Designing a small binder around a loop phenylalanine

A phenylalanine sits on a loop of the XkdN-like protein from Bacillota, a large, greasy ring among mostly polar neighbors. Our starting design, a 79-residue helical minibinder, gathers around it.

The target sequence: MVNKENTNVTGLESSTNFEQDEKSLVKALLEAADYKTGNEDSIKKIFVKKQSGETLFSFRIRGLSQSEIQAAAKKATKQIPNPAGPKYPKISGERSTTEYHNNLIYTATVDEDKQRIWGNNDIKQKFNIFDEADCVDILINAGTKSKIVEEVLKLSGFDGEDVVDEEDYIKN

The starting binder: MSLYSKVGKAIYKLIKEGKEEVTLEDAKNAFREAGIEFDEEELREQFEKALDSVYEFLKNGDPEGRLLYYLYKRNKEQQ

Here is the predicted structure of the unmutated complex.
């Protein structure tokens, strides 16, 4: 038995397939936009381990916005006198890689884990810590810090092709 | 160590030495005496936050530190 709607189904199927393909593209584009924005909300758990492989502690990081990365860099950068004279605005001097990495990891750490680990009172009292970002330096060796920074920047949308952590690791 | 952390350590040392009120000028003088280079505008920008951080550290330490924190907060509220 032949249904009269078979011919219409061919035309409708073509229109439906086009609409479905376009909806799939729009969904993919929205997902791409959400992925870009959501890097700030993406969460990854970091495990700090001994050489044996045993976990010492863990914490969660999120991606950072451009403004958060810029703030972390600015905090680690000295202001120096303008060579053109005191009438001109100060310029940026050398950025401390150690401070920059501490700031990135601290800022990227979720608030609950900041309180538990970087804000741990026993650690702060033992090491006379007044800036909780300094706890990052106390608790994580330089090589591991560089790897965590790479993960933070990756969550923030950087591809990591610049091997800054390798140069920083060698220096430290 | 960040300028912020260095300012905090200078403030803490002054408090432990008996200074009742640590001012920005006290922090600058401590840096000069230690031979620590600093930008005055940056130090000024960091000072108030660093001061608060040191007193929070004291509050969470021993009973003497808690008293110092209380007196600091009381004096700050009166200003």
């Amino acid at each position: 038995m032949v249904n009269k709607e078979n011919t219409n189904v061919t035309g409708l199927e073509s229109s439906t397939n086009f609409e479905q393909d376009e909806k799939s593209l729009v969904k993919a584009l929205l997902e791409a936009a959400d992925y870009k924005t959501g890097n700030e909300d993406s969460i990854k758990k970091i495990f700090v381990k001994k050489q044996s492989g045993e976990t010492l502690f863990s914490f969660r990081i999120r991606g950072l916005s451009q403004s958060e990365i810029q703030a972390a860099a600015k905090k680690a950068t000295k202001q120096i006198p303008n060579p053109a004279g005191p009438k001109y605005p100060k310029i940026s001097g050398e950025r401390s890689t150690t401070e920059y990495h501490n700031n990135l990891i601290y800022t990227a750490t979720v608030d609950e884990d900041k309180q538990r680990i970087w804000g741990n009172n026993d650690i702060k009292q033992k090491f006379n810590i007044f800036d909780e970002a300094d706890c990052v330096d106390i608790l994580i060796n330089a090589g591991t810090k560089s790897k965590i920074v790479e993960e933070v920047l990756k969550l923030s949308g950087f591809d990591g092709e610049d091997v800054v952590d390798e140069e920083d690791y060698i220096k430290n | 160590m960040s300028l912020y952390s260095k300012v905090g350590k200078a403030i803490y040392k002054l408090i432990k030495e008996g200074k009742e009120e640590v001012t920005l000028e006290d922090a600058k003088n401590a840096f000069r005496e230690a031979g620590i280079e600093f930008d005055e505008e940056e130090l000024r920008e960091q000072f108030e936050k660093a001061l608060d951080s040191v007193y929070e550290f004291l509050k969470n330490g021993d009973p003497e530190g808690r008293l110092l924190y209380y007196l600091y907060k009381r004096n700050k509220e009166q200003q």

All structures and outcomes here are model predictions, and experiments might tell a different story.

The ring is the target's Phe130, and the binder meets it with Lys9 and Tyr12 from helix 1 and Val54 and Phe57 from helix 3. Nearby on the target are Asn128, Asp131 and Asp134. Each mutant is made from, and compared with, the current lead, which at first is the starting design.

The S2D mutation renders the binder far less sticky toward the target in the prediction. Ser2, in the binder's opening loop, hydrogen-bonds through its backbone to the target's Glu99, while the mutant cannot be placed reliably at all. Aspartate brings a negative charge near the target's Glu99, Asp131 and Asp134, so repulsion is a plausible cause.

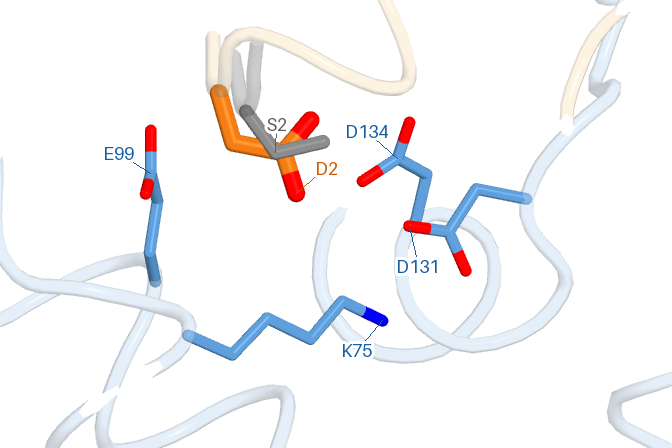
S2D laid onto the earlier pose near Glu99, Asp131 and Asp134, with the old side chain gray, the new one orange and target residues blue. Throughout, dashed lines are the polar contacts of just the one model drawn; a bond that most other predictions lack is treated as absent in the text.

Consider E41Q with F57K, both in helix 3. Predicted affinity is sharply lowered, and no dependable binding arrangement emerges. Glu41 only grazes the target's Lys90, but Phe57 rests against Gln125, Asn128 and Phe130 and bonds to Gln125 through its backbone. Replacing that ring with a charged chain is the likelier problem, though the pair cannot be separated.

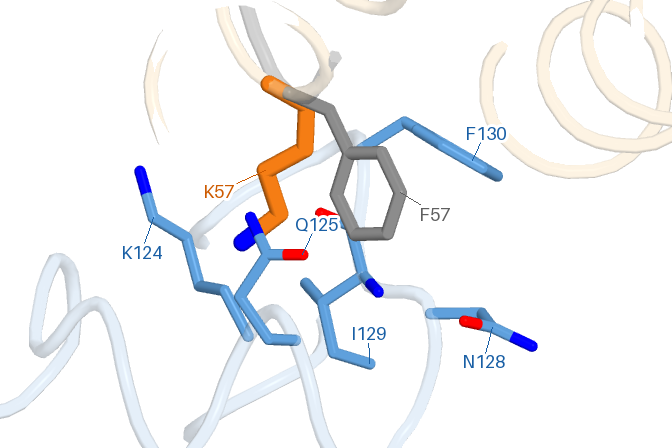
F57K laid onto the earlier pose beside the target's Gln125, Asn128 and Phe130.

With M1G and S5R, affinity will probably decrease a great deal. Again the model finds no convincing complex. Met1 hardly reaches the target's Glu99, whereas Ser5, in helix 1, hydrogen-bonds to Asp134. Arginine might seem a natural partner for an aspartate, but it may be too long for a spot where serine already reaches.

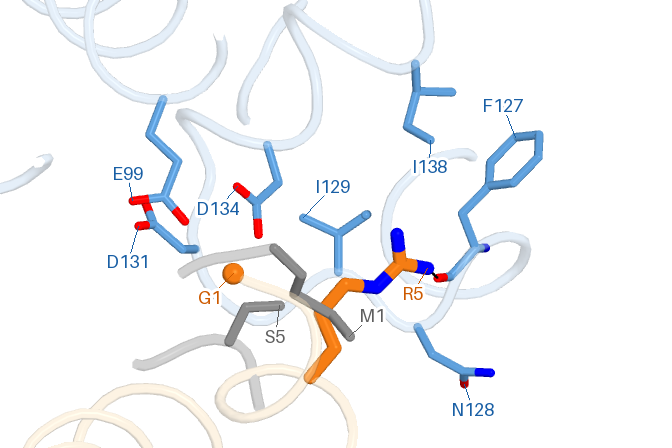
S5R and M1G, with target residues including Glu99, Asp131 and Asp134.

Next the binder is modified through K9R and E42D, and its predicted affinity rises. Lys9 lies against the target's Phe130 and hydrogen-bonds to the backbone of Asn128. Arg9 does both and also reaches the backbone of Phe127, as its forked, donor-rich tip is well suited to do. In helix 3, position 42 trades contact with the target's Gln79 for a salt bridge to Lys90. Either change could contribute, and both enter the current lead.

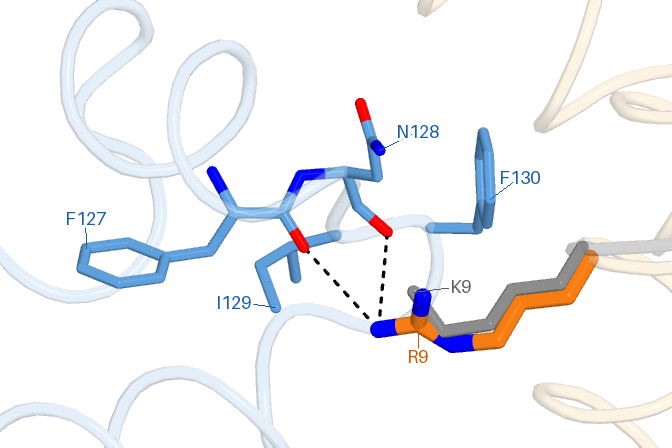
K9R beside the target's Phe127, Asn128 and Phe130.

The modelled affinity of the Y4H mutant comes out far ahead of the current lead. Tyr4, in helix 1, simply leans on the target's Asp131. The smaller histidine keeps that contact and hydrogen-bonds to the backbone of Phe130. Its neighbors adjust too: the binder's Ser2 leaves Glu99 to bond with Asp134, and Ser5 picks up the backbone of Asp131. This richer network seems to outweigh the loss of the salt bridge from Asp42 to Lys90. His4 is carried forward.

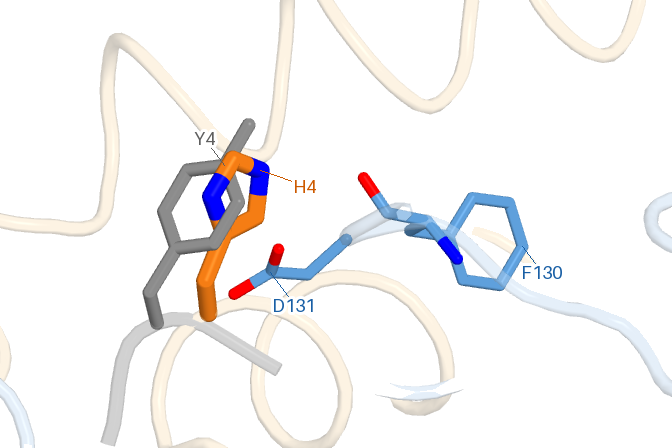
Y4H next to the target's Phe130 and Asp131.

What S5E and F57R do to predicted binding is weaken it greatly. The binder docks in a different way. Position 5 gives up its hydrogen bonds to the target's Asp131 and Asp134 for a salt bridge with Lys124, while Arg57 leaves Gln125 and Phe130 to pair with Asp134. Both new charges find partners, but these apparently make a poor substitute for the original fit.

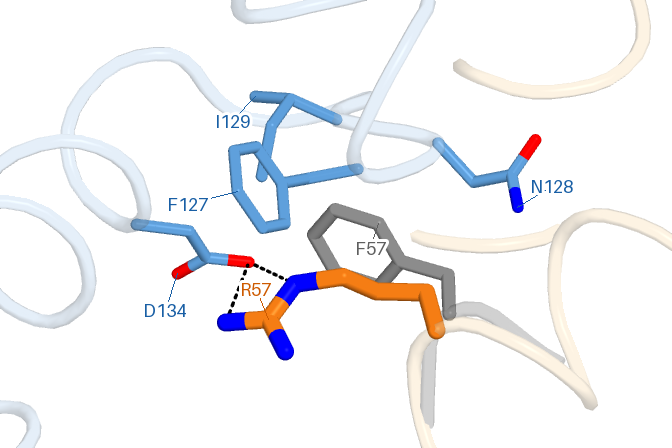
F57R with the old binder laid onto the new pose, near the target's Asn128, Ile129 and Asp134.

Pairing S5V with Y12M leaves the binder much less sticky by the model's estimate, with no trustworthy placement on the target. Valine lacks the hydroxyl that Ser5 offers to the target's Asp131 and Asp134, and methionine removes the ring that Tyr12 sets against Phe130. Either loss could be responsible.

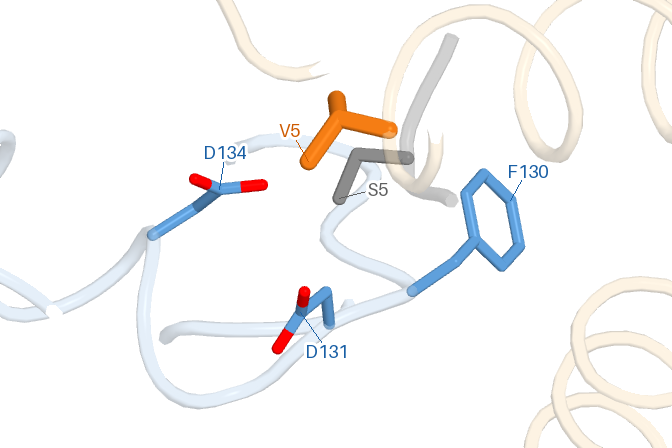
S5V laid onto the earlier pose by the target's Phe130, Asp131 and Asp134.

Take V7I in helix 1 together with L58M in helix 3. Relative to the current lead, computed affinity is raised. Neither position touches the target consistently, before or after. Elsewhere, the binder's Ser5 gains a hydrogen bond to the backbone of Phe130, and its Ser53 loses touch with that residue. A subtle repacking of the helices is possible, but the contacts do not settle it. Both mutations join the current lead.

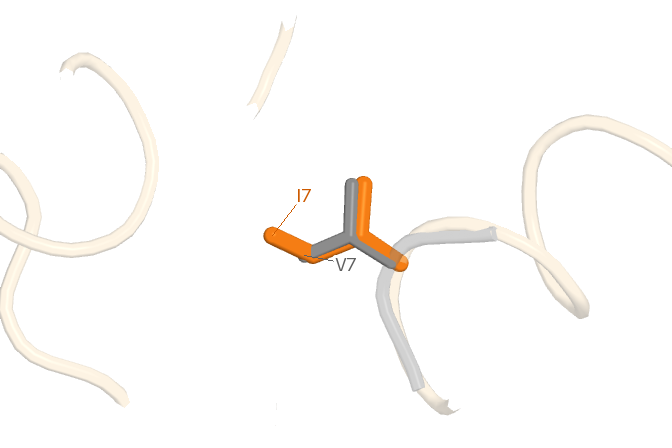
V7I, with no target residue close enough to be drawn.

In the event of E41L and F57P, affinity is expected to drop steeply. Glu41 has no lasting contact to lose, while Phe57 has its place against the target's Gln125, Asn128 and Phe130. Proline removes the ring and tends to disrupt helices, which may be why the model cannot seat this mutant with any certainty.

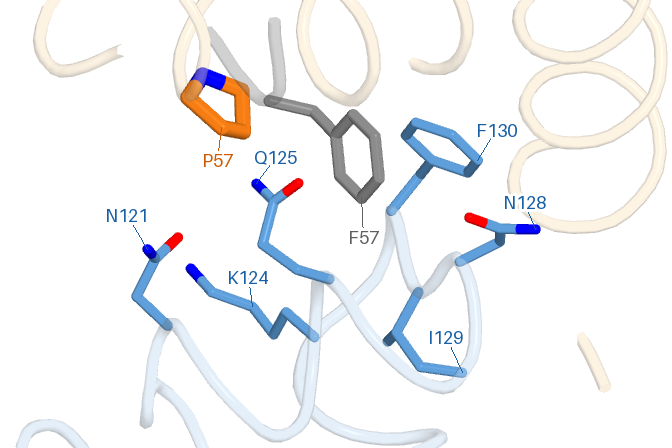
F57P laid onto the earlier pose near the target's Gln125, Asn128 and Phe130.

The mutations R9K and E41D come next, and predicted affinity falls. Lys9 still lies against the target's Phe130, but here it bonds to neither the Phe127 nor the Asn128 backbone. The binder's Ser2 loses its side-chain bond to Asp134, and His4 no longer presses on Phe130. New links from Asp41 to the target's Lys90 and from Asp42 to Gln79 do not appear to compensate.

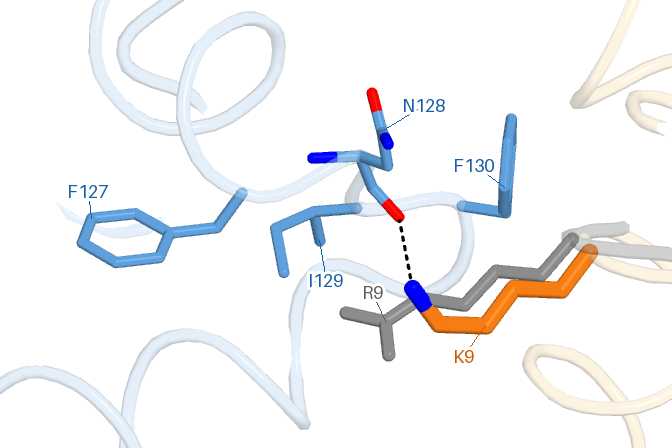
R9K beside the target's Phe127, Asn128 and Phe130.

Set against the current lead, the mutant with R9Q and D42H comes out far behind in computed affinity. Gln9 holds on to the target's Phe130 and the Asn128 backbone but misses Phe127. His42 loses the contact that Asp42 has by now formed with Gln79. The binder's Ser2 also slips off Asp131, and Ser5 loses the Phe130 backbone. This mutant alone cannot tell us which mutation costs more.

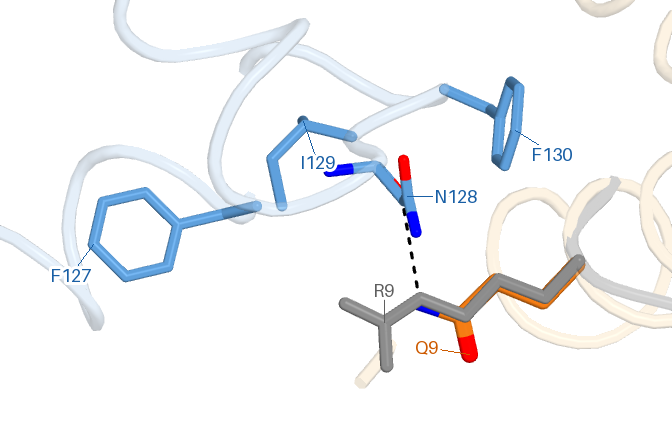
R9Q, from the double mutant, near the target's Phe127, Asn128 and Phe130.

The effect of H4N is to weaken modelled binding severely. His4 nestles against the target's Phe130 and Asp131 and bonds to the Phe130 backbone, while Asn4 merely brushes both residues. The binder's Ser2 and Ser5 lose part of their network as well. Asparagine can donate hydrogen bonds too, so polarity alone seems insufficient. With tyrosine also faring worse, histidine's particular size and geometry probably matter.

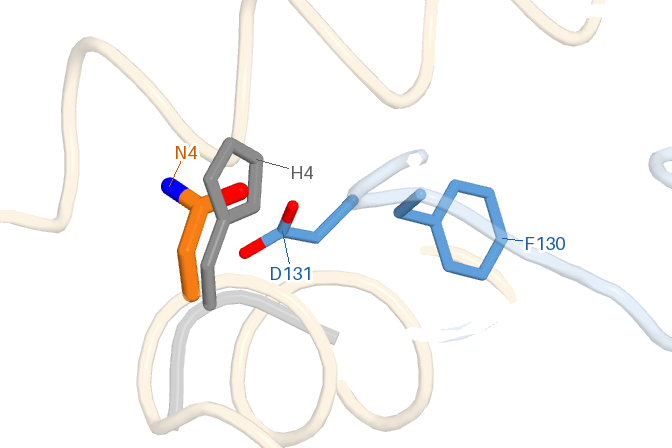
H4N next to the target's Phe130 and Asp131.

On its own, F57L makes the binder less sticky in the prediction. Leu57 still touches the target's Gln125 and Phe130 and adds Lys124, but it loses Asn128 and the backbone bond to Gln125. The binder's Asn60 shifts its own backbone bond from Asn121 to Gln125. The setback is milder than in the double mutants with lysine, arginine or proline here, suggesting that a hydrophobic chain does part of the job and a broad ring does it better.

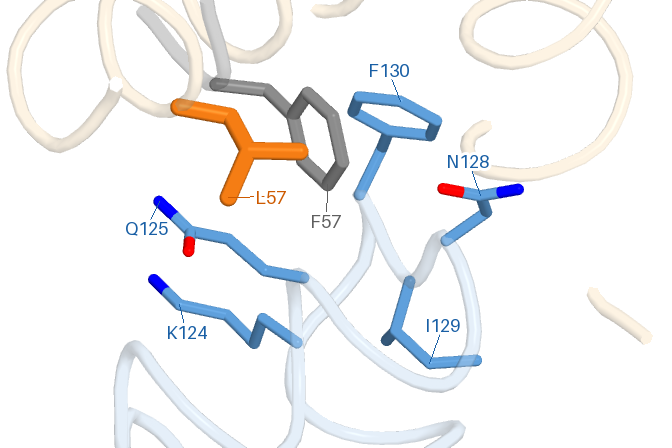
F57L among the target's Lys124, Gln125, Asn128 and Phe130.

Now consider S5E with G8R, both in helix 1. Expected affinity is greatly lowered, and the model settles on no credible complex. Glutamate replaces Ser5's hydrogen-bonding hydroxyl with a negative charge beside the target's Asp131 and Asp134. Gly8 only skims Phe130, but there may be little room there for an arginine. Repulsion and crowding are both reasonable suspects.

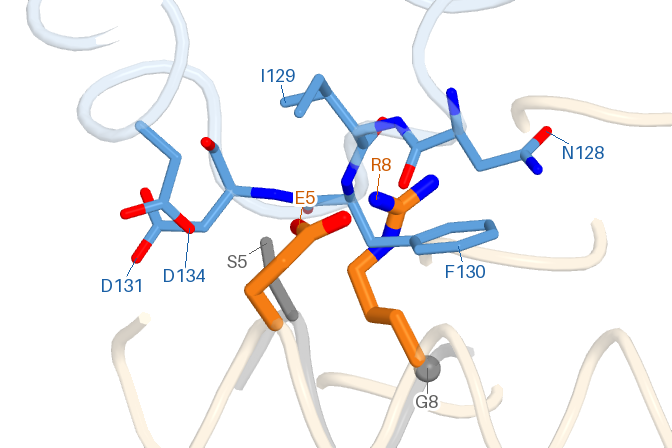
S5E and G8R laid onto the earlier pose near the target's Phe130, Asp131 and Asp134.

Given R9Q alone, affinity will probably decrease sharply. As before, Gln9 keeps the target's Asn128 backbone and Phe130 but lets go of Phe127, while the binder's Ser2 loses contact with Asp131 and Ser5 with the Phe130 backbone. So this mutation is enough for a large predicted loss without D42H. Arginine's reach and charge may help hold the start of helix 1 in place.

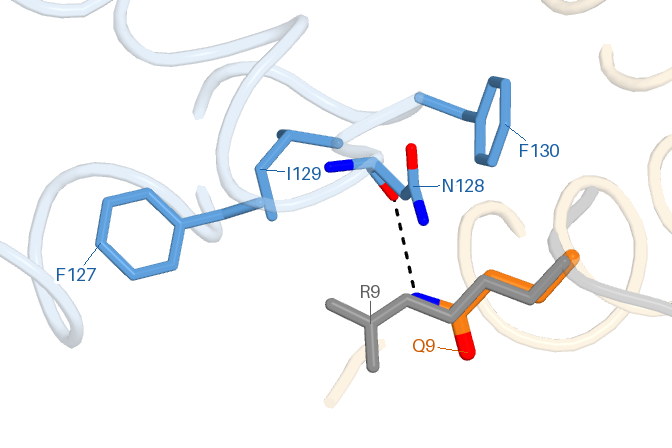
R9Q as a single mutation, with the target's Phe127, Asn128 and Phe130.

The best design overall carries Y4H, V7I, K9R, E42D and L58M. It is predicted to bind far better than the starting design, and its interface is modelled with confidence.

Its sequence: MSLHSKIGRAIYKLIKEGKEEVTLEDAKNAFREAGIEFDEEDLREQFEKALDSVYEFMKNGDPEGRLLYYLYKRNKEQQ

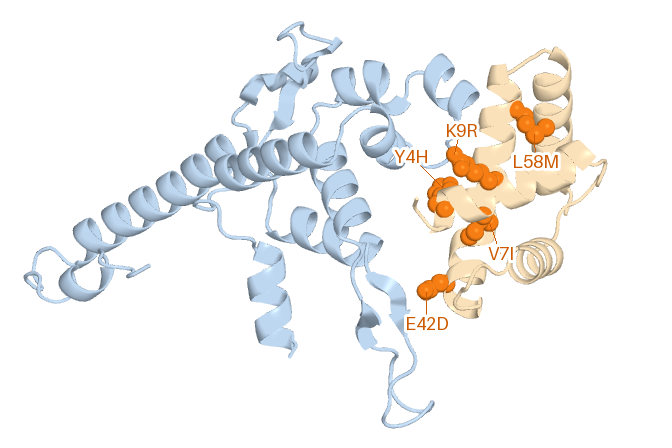
The final complex, with the target pale blue, the binder pale orange and the side chains that differ from the start as orange spheres.

The predictions favor a binder that surrounds the target's Phe130 and hydrogen-bonds to the backbone of its loop. On the binder, that means histidine at position 4, bonding to the Phe130 backbone, and arginine at 9, spanning Phe127 and Asn128. Phenylalanine is preferred at 57, with Tyr12 and Val54 completing the cover over the ring. Small hydroxyl side chains at 2 and 5 suit the target's Asp131 and Asp134, although Ser5 is only ever replaced alongside another mutation. Ile7 and Met58 help as a pair, apparently indirectly.

The predictions argue against an acid at position 2, against tyrosine or asparagine at 4, and against glutamine at 9. Less directly, they discourage lysine at 9, charged or greasy replacements at 5, and charge or proline at 57. Outlying salt bridges to the target's Lys90 look like a poor trade for any loss of fit around Phe130.